Designing a minibinder for a bacteriocin immunity protein

How does a small helical protein cover a surface that mixes oily side chains with polar and charged ones? The target, a bacteriocin immunity protein from Lacticaseibillacus, poses that problem on a mostly helical face, where phenylalanine and tryptophan share the site with amides, acids and bases. Covering hydrocarbon is generally favorable, but taking water away from a polar group costs energy unless a new partner replaces it.

The target sequence: MNMVQRNQILFILTGLNLSLKQAASGGLMETEAQEVVDEALDILKRPNVLKNRAADYALSRLYARFTRLIGLQGMKLSAEANQWWQAVKDFMENDIHGELSQVGGPHFII

The starting design, an 80-residue minibinder: SEEEATAGMSPEEAAAYKANMKKVRAFNKKELLKPILAIAKQPGISKKRLKAVRKEMKKVARENGEDEFVEALEEVDALQ

In silico complex, binder last:
Amino acid sequence: MNMVQRNQILFILTGLNLSLKQAASGGLMETEAQEVVDEALDILKRPNVLKNRAADYALSRLYARFTRLIGLQGMKLSAEANQWWQAVKDFMENDIHGELSQVGGPHFII
Amino acid sequence: SEEEATAGMSPEEAAAYKANMKKVRAFNKKELLKPILAIAKQPGISKKRLKAVRKEMKKVARENGEDEFVEALEEVDALQ
Repeated sequence: MNMVQRNQILFILTGLNLSLKQAASGGLMETEAQEVVDEALDILKRPNVLKNRAADYALSRLYARFTRLIGLQGMKLSAEANQWWQAVKDFMENDIHGELSQVGGPHFII
Repeated sequence: SEEEATAGMSPEEAAAYKANMKKVRAFNKKELLKPILAIAKQPGISKKRLKAVRKEMKKVARENGEDEFVEALEEVDALQ
């Protein structure tokens, strides 16, 4: 991803983070969800985050882990948190996926 | 710096470079604002939440010296 995209996803994940903390019940899935987002934010906040594709990997780990919490473990999001999560999904499908295809599709896949 | 990048240029070449860089920065700011303004229109996201997010992002951007990001976030503040 480029720096404009990093700033975009950093904004979205900060909104998700704050909405998760407001809604927190203290459950195990909700605590894990907060940790997953915090870990990605800690990486994405760094000024050198684009080096060695650290931002791409951090976002991919977040997406996989958060998706498992919802889809496999049945975690429910508040209405607001769900809006922020939809924004993450839209970013993953439209902004970052398209860039990865442009930079090196065969090399990236392999 | 802009001074280093224009060293050895004629006044006309330096002015053209500066005008072009201004256009590039304006375009980058516009691209950064698009998804921020799109999320602001989503039903169920409060203006108070958006203001808190912008405040946190400005803190991070200032700490990193990311002036274009700070300017974009302040521009959103003026629109909200």

Every structure and outcome here is computed, and none comes from a binding measurement. Each round mutates the incumbent, meaning the best binder so far, and compares the variant with it.

Round 1. Problem: Binder Ile45, in the loop between helices 2 and 3, rests against target Gln83 and Trp84, while binder Phe69 in helix 4 covers target Asn7. What happens with Ile45Asn and Phe69Ser? Solution: The pair is predicted to be strongly deleterious and is dropped. The variant cannot be placed reliably on the target. Replacing two hydrophobic contacts with polar side chains probably removes too much support, though their shares cannot be separated.

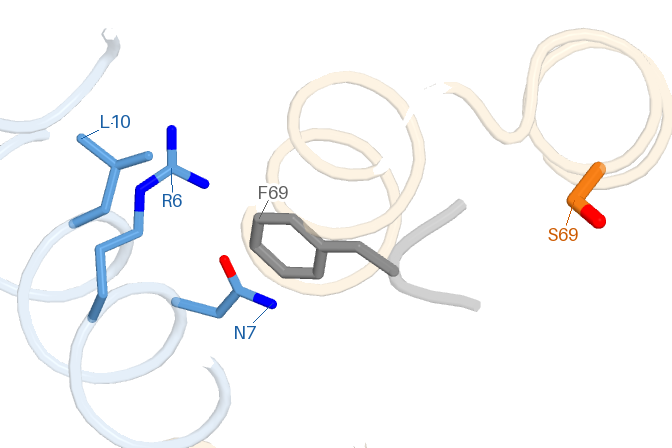
Phe69Ser, overlaid on the incumbent's pose near target Arg6, Asn7 and Leu10, with the old side chain gray, the new one orange and target residues blue. Dashes in these pictures mark polar contacts in a single prediction; the text goes by what most predictions agree on, which may be fewer bonds.

Round 2. Problem: Leu50, in the binder's helix 3, touches target Phe11 and Trp84. How does Leu50Lys fare? Solution: It scores below the incumbent. Lys50 has no lasting target contact, and binder Arg49 loses target Trp84, although binder Val53 gains target Gly15. A charged tip that prefers water is probably a poor substitute for leucine beside these rings.

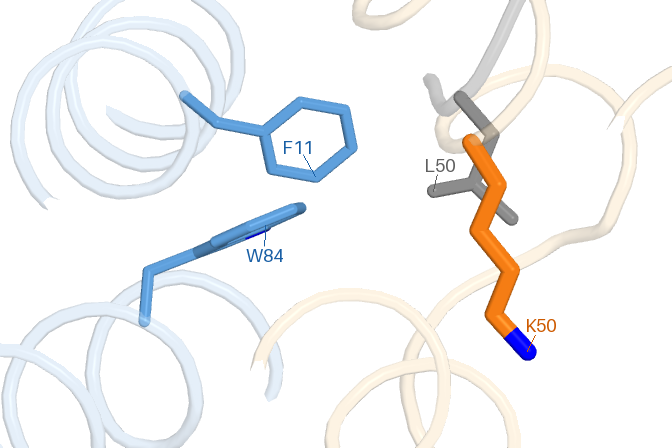
Leu50Lys beside target Phe11 and Trp84.

Round 3. Problem: In the binder's loop, Pro43 grazes target Gln83, and Ile45 lies against target Gln83 and Trp84. What do Pro43Lys and Ile45Ser do together? Solution: They are expected to hurt badly, and the starting design stays. No dependable binding arrangement emerges. Losing proline's rigidity, isoleucine's oily surface or both may be responsible.

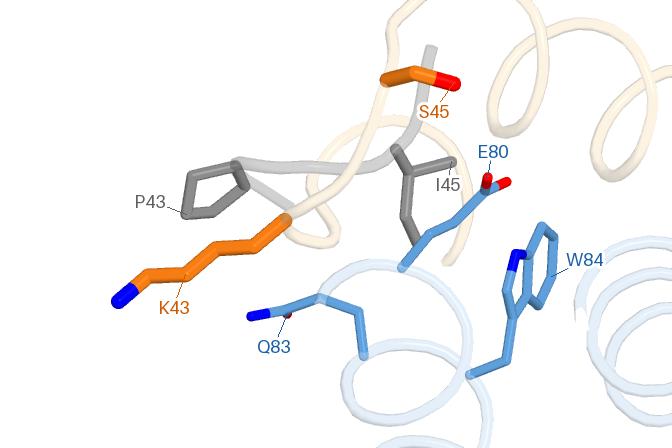
Ile45Ser and Pro43Lys, overlaid on the incumbent's pose near target Glu80, Gln83 and Trp84.

Round 4. Problem: In the binder's helix 3, Val53 meets target Phe11, Thr14 and Trp84, while Ala61 has no steady target partner. What follows from Val53Ile and Ala61Tyr? Solution: The pair is predicted to be beneficial, and both are carried forward. Ile53 keeps valine's contacts and adds target Gly15, where the absence of a side chain leaves room. Tyr61 hydrogen-bonds to target Asn7 and lies against it and target Leu10. Elsewhere, binder Phe69 gains target Met3, while some packing on target Gln83 and Trp84 is lost. Fuller coverage of the target helix likely explains the gain, but neither mutation is tested alone.

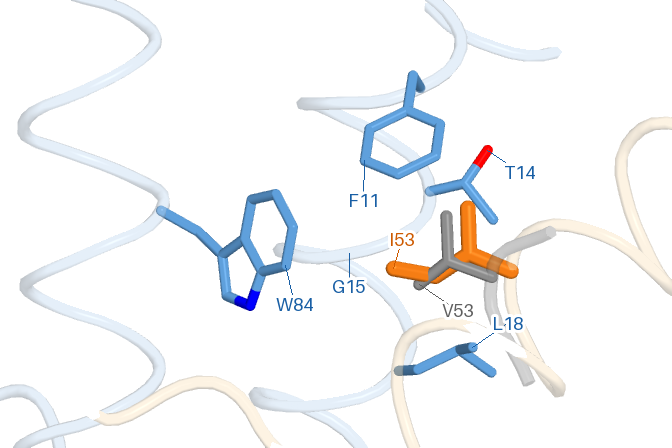
Val53Ile among target Phe11, Thr14, Gly15, Leu18 and Trp84.

Round 5. Problem: Binder Leu50 now touches target Phe11, and binder Met57, further along helix 3, covers target Leu10 and Phe11. What is the effect of Leu50Tyr with Met57Arg? Solution: The variant scores far below the incumbent. Both positions keep their partners, and a few contacts appear elsewhere, but binder Tyr61 loses its hydrogen bond and its contact with target Leu10, and binder Asn64 leaves target Pro47. Extra bulk and a charge over a hydrophobic patch may disturb the rest of the helix.

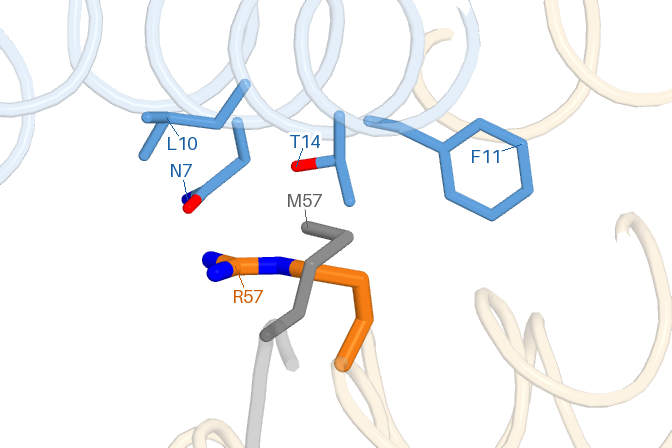
Met57Arg near target Asn7, Leu10, Phe11 and Thr14.

Round 6. Problem: Binder Ile36 in helix 2 sits against target Phe11, and binder Ile45 against target Trp84. How do Ile36Met and Ile45Asn compare? Solution: They are expected to hurt and are not kept. Met36 still reaches target Phe11, but Asn45 gives up target Trp84 and only brushes target Gln83. The lost hydrophobic contact is a plausible cause, although methionine may also contribute.

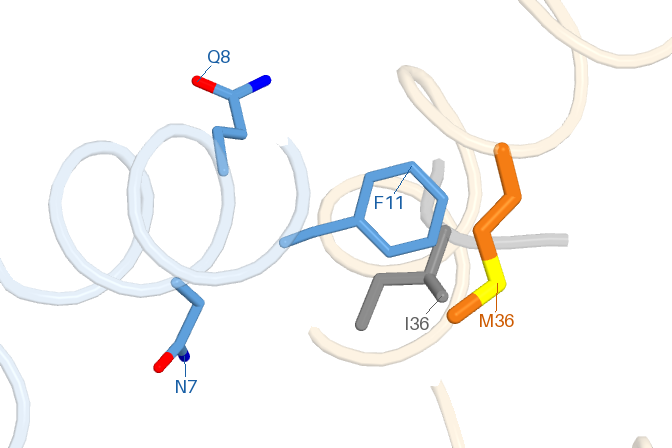
Ile36Met near target Asn7, Gln8 and Phe11.

Round 7. Problem: Asn20, in the binder's helix 2, makes no consistent contact with the target. What does Asn20Glu change? Solution: It is predicted to be neutral, so the incumbent stands. Glu20 also stays clear of the target, and its charge is presumably accommodated by water.

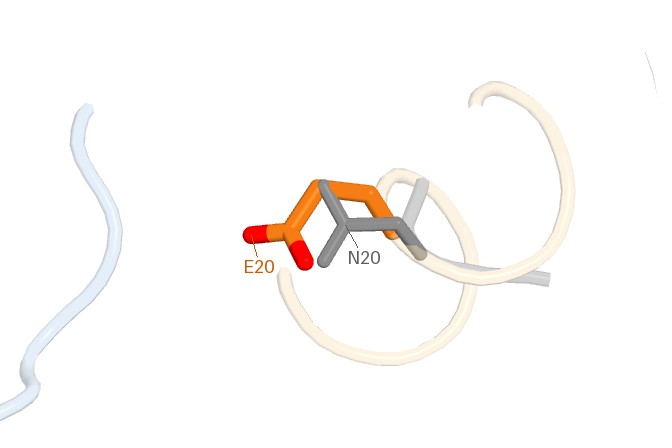
Asn20Glu, with the old binder overlaid on the new pose and no target residue close enough to draw.

Round 8. Problem: Binder Glu56 in helix 3 touches target Thr14, and binder Phe69 touches target Met3. What comes of Glu56Leu and Phe69Trp? Solution: The prediction is strongly deleterious. The variant's placement is too uncertain to read contacts from. Leucine removes a charge and tryptophan needs more room than phenylalanine, so either could be at fault.

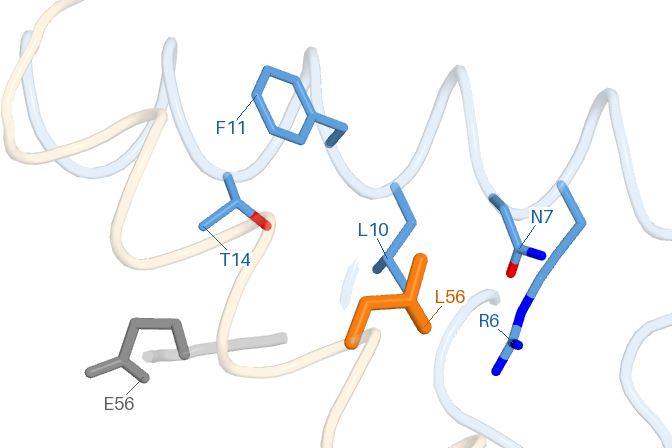
Glu56Leu, overlaid on the incumbent's pose near target Leu10, Phe11 and Thr14.

Round 9. Problem: Binder Leu32 in helix 2 only skims target Asn7, while binder Glu56 rests on target Thr14. Where do Leu32Val and Glu56Ser leave the design? Solution: It scores far below the incumbent, with no well-defined complex. Valine and serine are both shorter and less favorable in helices than the residues they replace, so the binder's own structure may suffer.

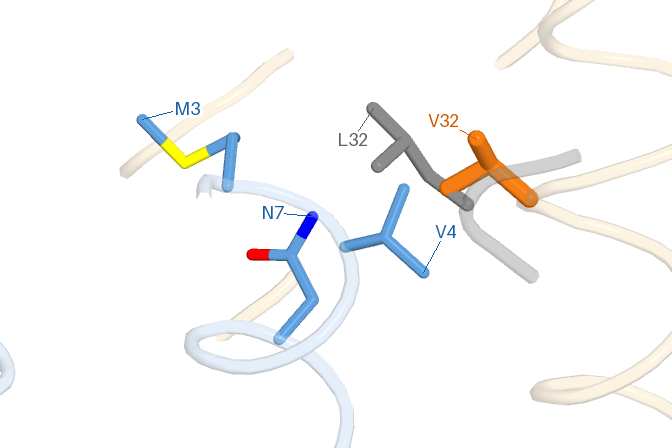
Leu32Val, overlaid on the incumbent's pose near target Met3, Val4 and Asn7.

Round 10. Problem: Binder Pro43 now has no regular target contact, while binder Glu66, in the loop after helix 3, forms a salt bridge with target Arg6. What about Pro43Thr with Glu66Tyr? Solution: This combination is expected to hurt greatly. Thr43 grazes target Gln83, and Tyr66 lies on target Met3 with the salt bridge gone. Binder Tyr61 and Asn64 also lose target Leu10 and Pro47, respectively. The charge pair may hold this end of the interface in place, though the proline change could matter too.

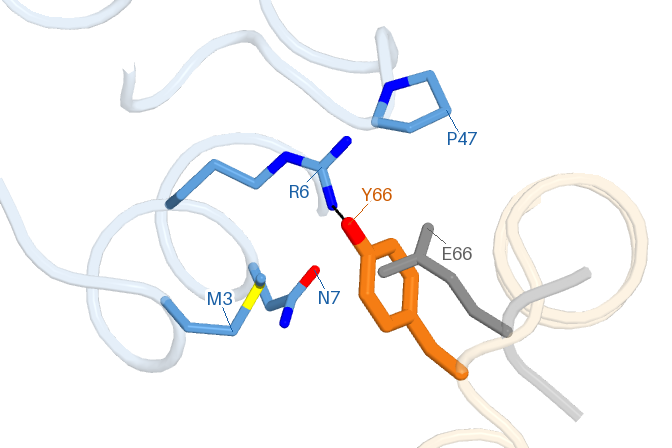
Glu66Tyr near target Met3, Arg6, Asn7 and Pro47.

Round 11. Problem: In the binder's helix 2, Ile39 contacts target Phe11, Ile12 and Trp84, while Asn20 is off the interface. How does Ile39Trp fare alongside Asn20Glu? Solution: The variant scores above the incumbent and replaces it. Trp39 keeps both target rings and trades target Ile12 for Ala87. Binder Ile45 adds target Glu80 and Gln83, and binder Phe27 reaches target Val4, while binder Pro35 leaves target Gln8. Since Asn20Glu alone is neutral, the likely source of the gain is the broad indole ring covering the aromatic patch.

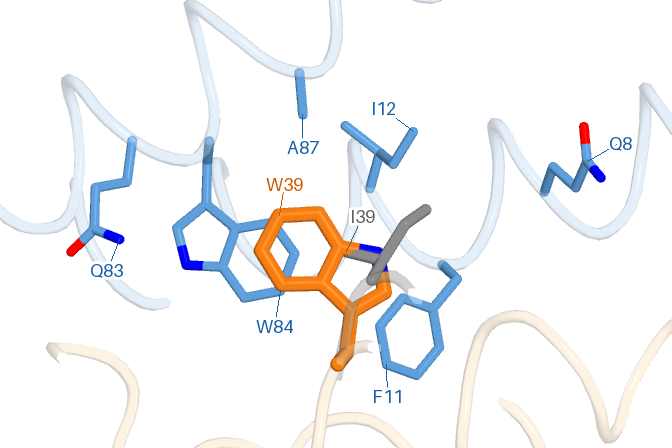
Ile39Trp among target Phe11, Ile12, Trp84 and Ala87.

Round 12. Problem: Binder Ile45 now lies against target Glu80, Gln83 and Trp84. What does Ile45Asp do on its own? Solution: It is predicted to be highly deleterious. Asp45 holds no steady contact, and binder Arg49 slips off target Leu18. Aspartate offers little hydrophobic surface and is probably repelled by target Glu80. This result isolates position 45 and fits the earlier losses involving asparagine and serine there.

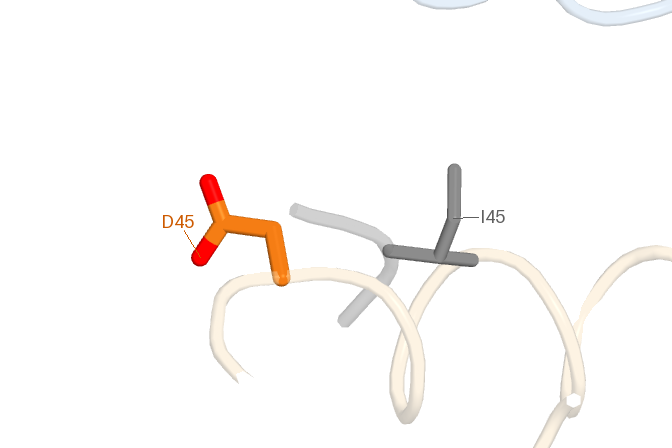
Ile45Asp, with the old binder overlaid on the new pose and no target residue near enough to show.

Round 13. Problem: Glu31, in the binder's helix 2, touches target Val4. How does the design respond to Glu31Gln? Solution: It scores level with the incumbent, which stays. Gln31 keeps the contact, although binder Phe27 loses its own with target Val4. The negative charge seems unnecessary here.

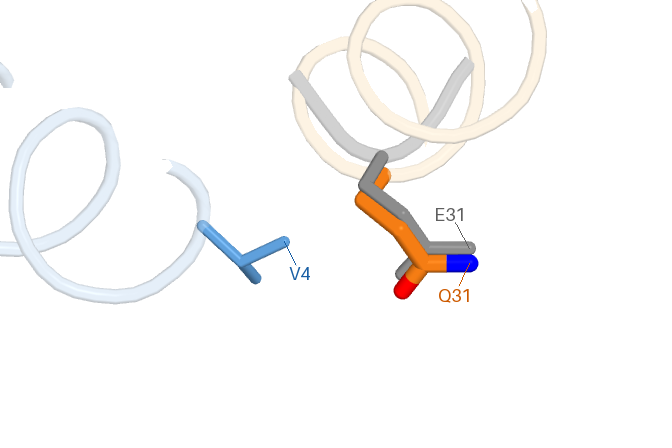
Glu31Gln beside target Val4.

Round 14. Problem: Binder Ile36 leans on target Phe11. What happens when Ile36Val trims it by one carbon? Solution: The mutation is predicted to be neutral and is not adopted. Val36 still meets the ring, while binder Phe27 again leaves target Val4. A smaller branched hydrophobic residue apparently suffices.

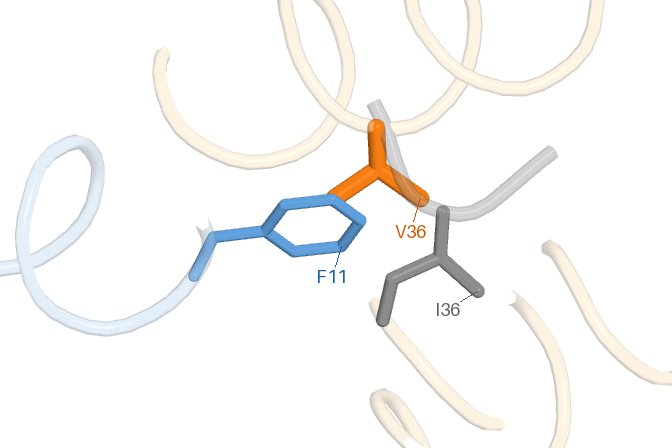
Ile36Val beside target Phe11.

Round 15. Problem: Leu33, in the binder's helix 2, has no persistent target contact. What is the result of Leu33Arg? Solution: It is expected to help and joins the incumbent. Arg33 has no steady target partner either, so the contacts do not explain the gain. Arginine might suit the binder's own surface better, but that is conjecture.

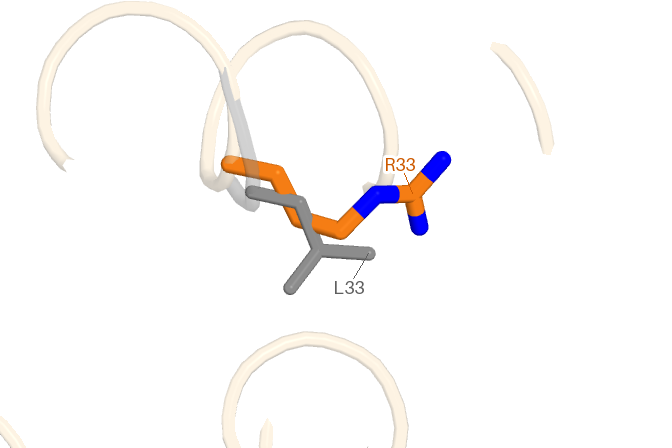
Leu33Arg, with no target residue close enough to draw.

Round 16. Problem: Binder Glu20 is off the interface, and binder Ile45 touches target Glu80, Gln83 and Trp84. What do Glu20Trp and Ile45Val bring? Solution: Together they are predicted to be neutral, and neither is kept. Trp20 reaches target Ile110, while Val45 retains only target Trp84. Valine may preserve the loop's most useful contact, or the new tryptophan may offset a loss.

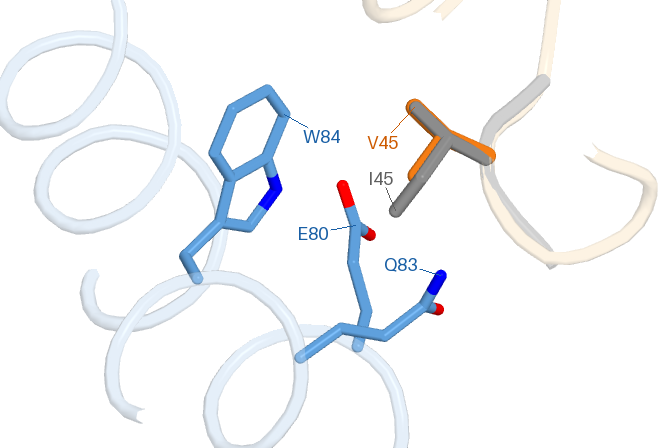
Ile45Val near target Glu80, Gln83 and Trp84.

Round 17. Problem: Binder Ile45 covers target Glu80, Gln83 and Trp84, and binder Tyr61 hydrogen-bonds to target Asn7 while touching target Leu10. How do Ile45Ser and Tyr61Glu fare? Solution: They score far below the incumbent. No trustworthy bound arrangement is found. Removing hydrophobic surface from two separate parts of the interface is the likely cause, though the cost of each is unknown.

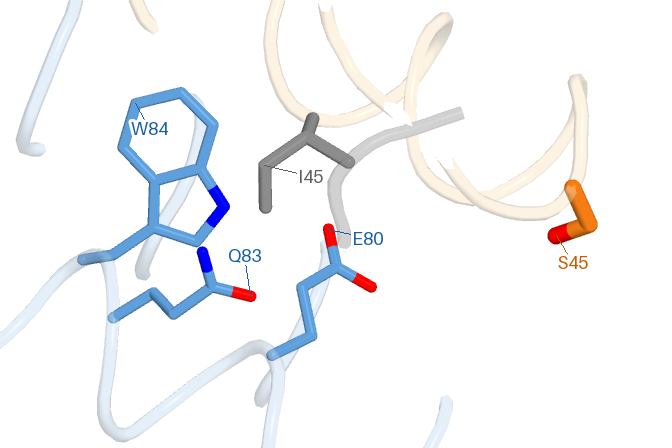
Ile45Ser, overlaid on the incumbent's pose near target Glu80, Gln83 and Trp84.

Round 18. Problem: Binder Glu20 has no regular target partner, and binder Glu31 touches target Val4. What follows from Glu20Ala and Glu31Met? Solution: They are expected to make little difference, and the incumbent is retained. Ala20 stays off the interface and Met31 keeps target Val4, suggesting that neither position depends on an acid.

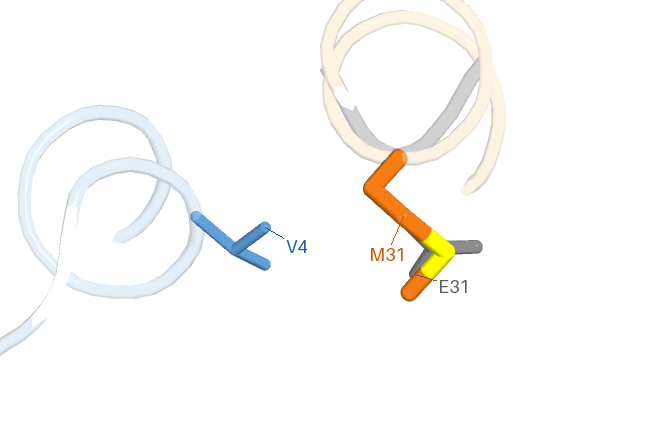
Glu31Met beside target Val4.

The best design overall comes from round 15 and carries Asn20Glu, Leu33Arg, Ile39Trp, Val53Ile and Ala61Tyr. It scores far above the start, and its interface is predicted with confidence.

Its sequence: SEEEATAGMSPEEAAAYKAEMKKVRAFNKKELRKPILAWAKQPGISKKRLKAIRKEMKKVYRENGEDEFVEALEEVDALQ

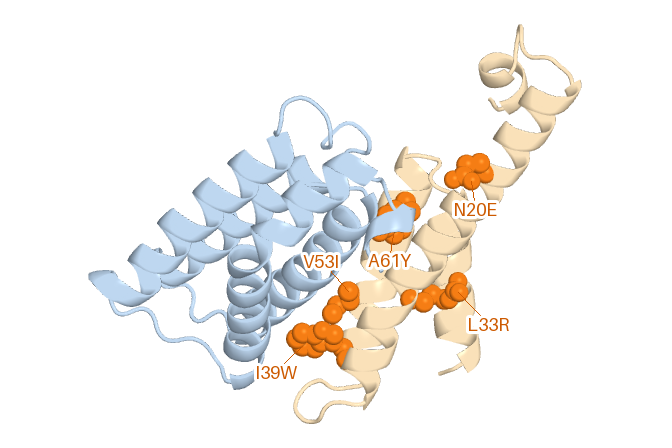
The final complex, with the target pale blue, the binder pale orange and the side chains that differ from the start as orange spheres.

What does this target want from a binder? The predictions favor a hydrophobic cover over target Phe11 and Trp84, supplied by binder Ile36, Trp39, Ile45, Leu50, Ile53 and Met57. A large aromatic appears to suit binder position 39, and branched aliphatic residues suit 36, 45 and 53. Around that core, the favored design pairs polar groups: binder Arg49 with target Gln22 and Glu80, binder Tyr61 with target Asn7, binder Asn64 with the backbone of target Lys45, and binder Glu66 with target Arg6. Binder positions 20 and 31 tolerate varied chemistry, and arginine is preferred to leucine at 33 for reasons unknown.

The predictions argue most directly against putting charge into the hydrophobic cover, as with aspartate at binder position 45 or lysine at 50. With less certainty, because the evidence comes from paired mutations, they also disfavor small polar residues at 45, arginine at 57, and the tested replacements of binder Glu56, Tyr61, Glu66 and Phe69.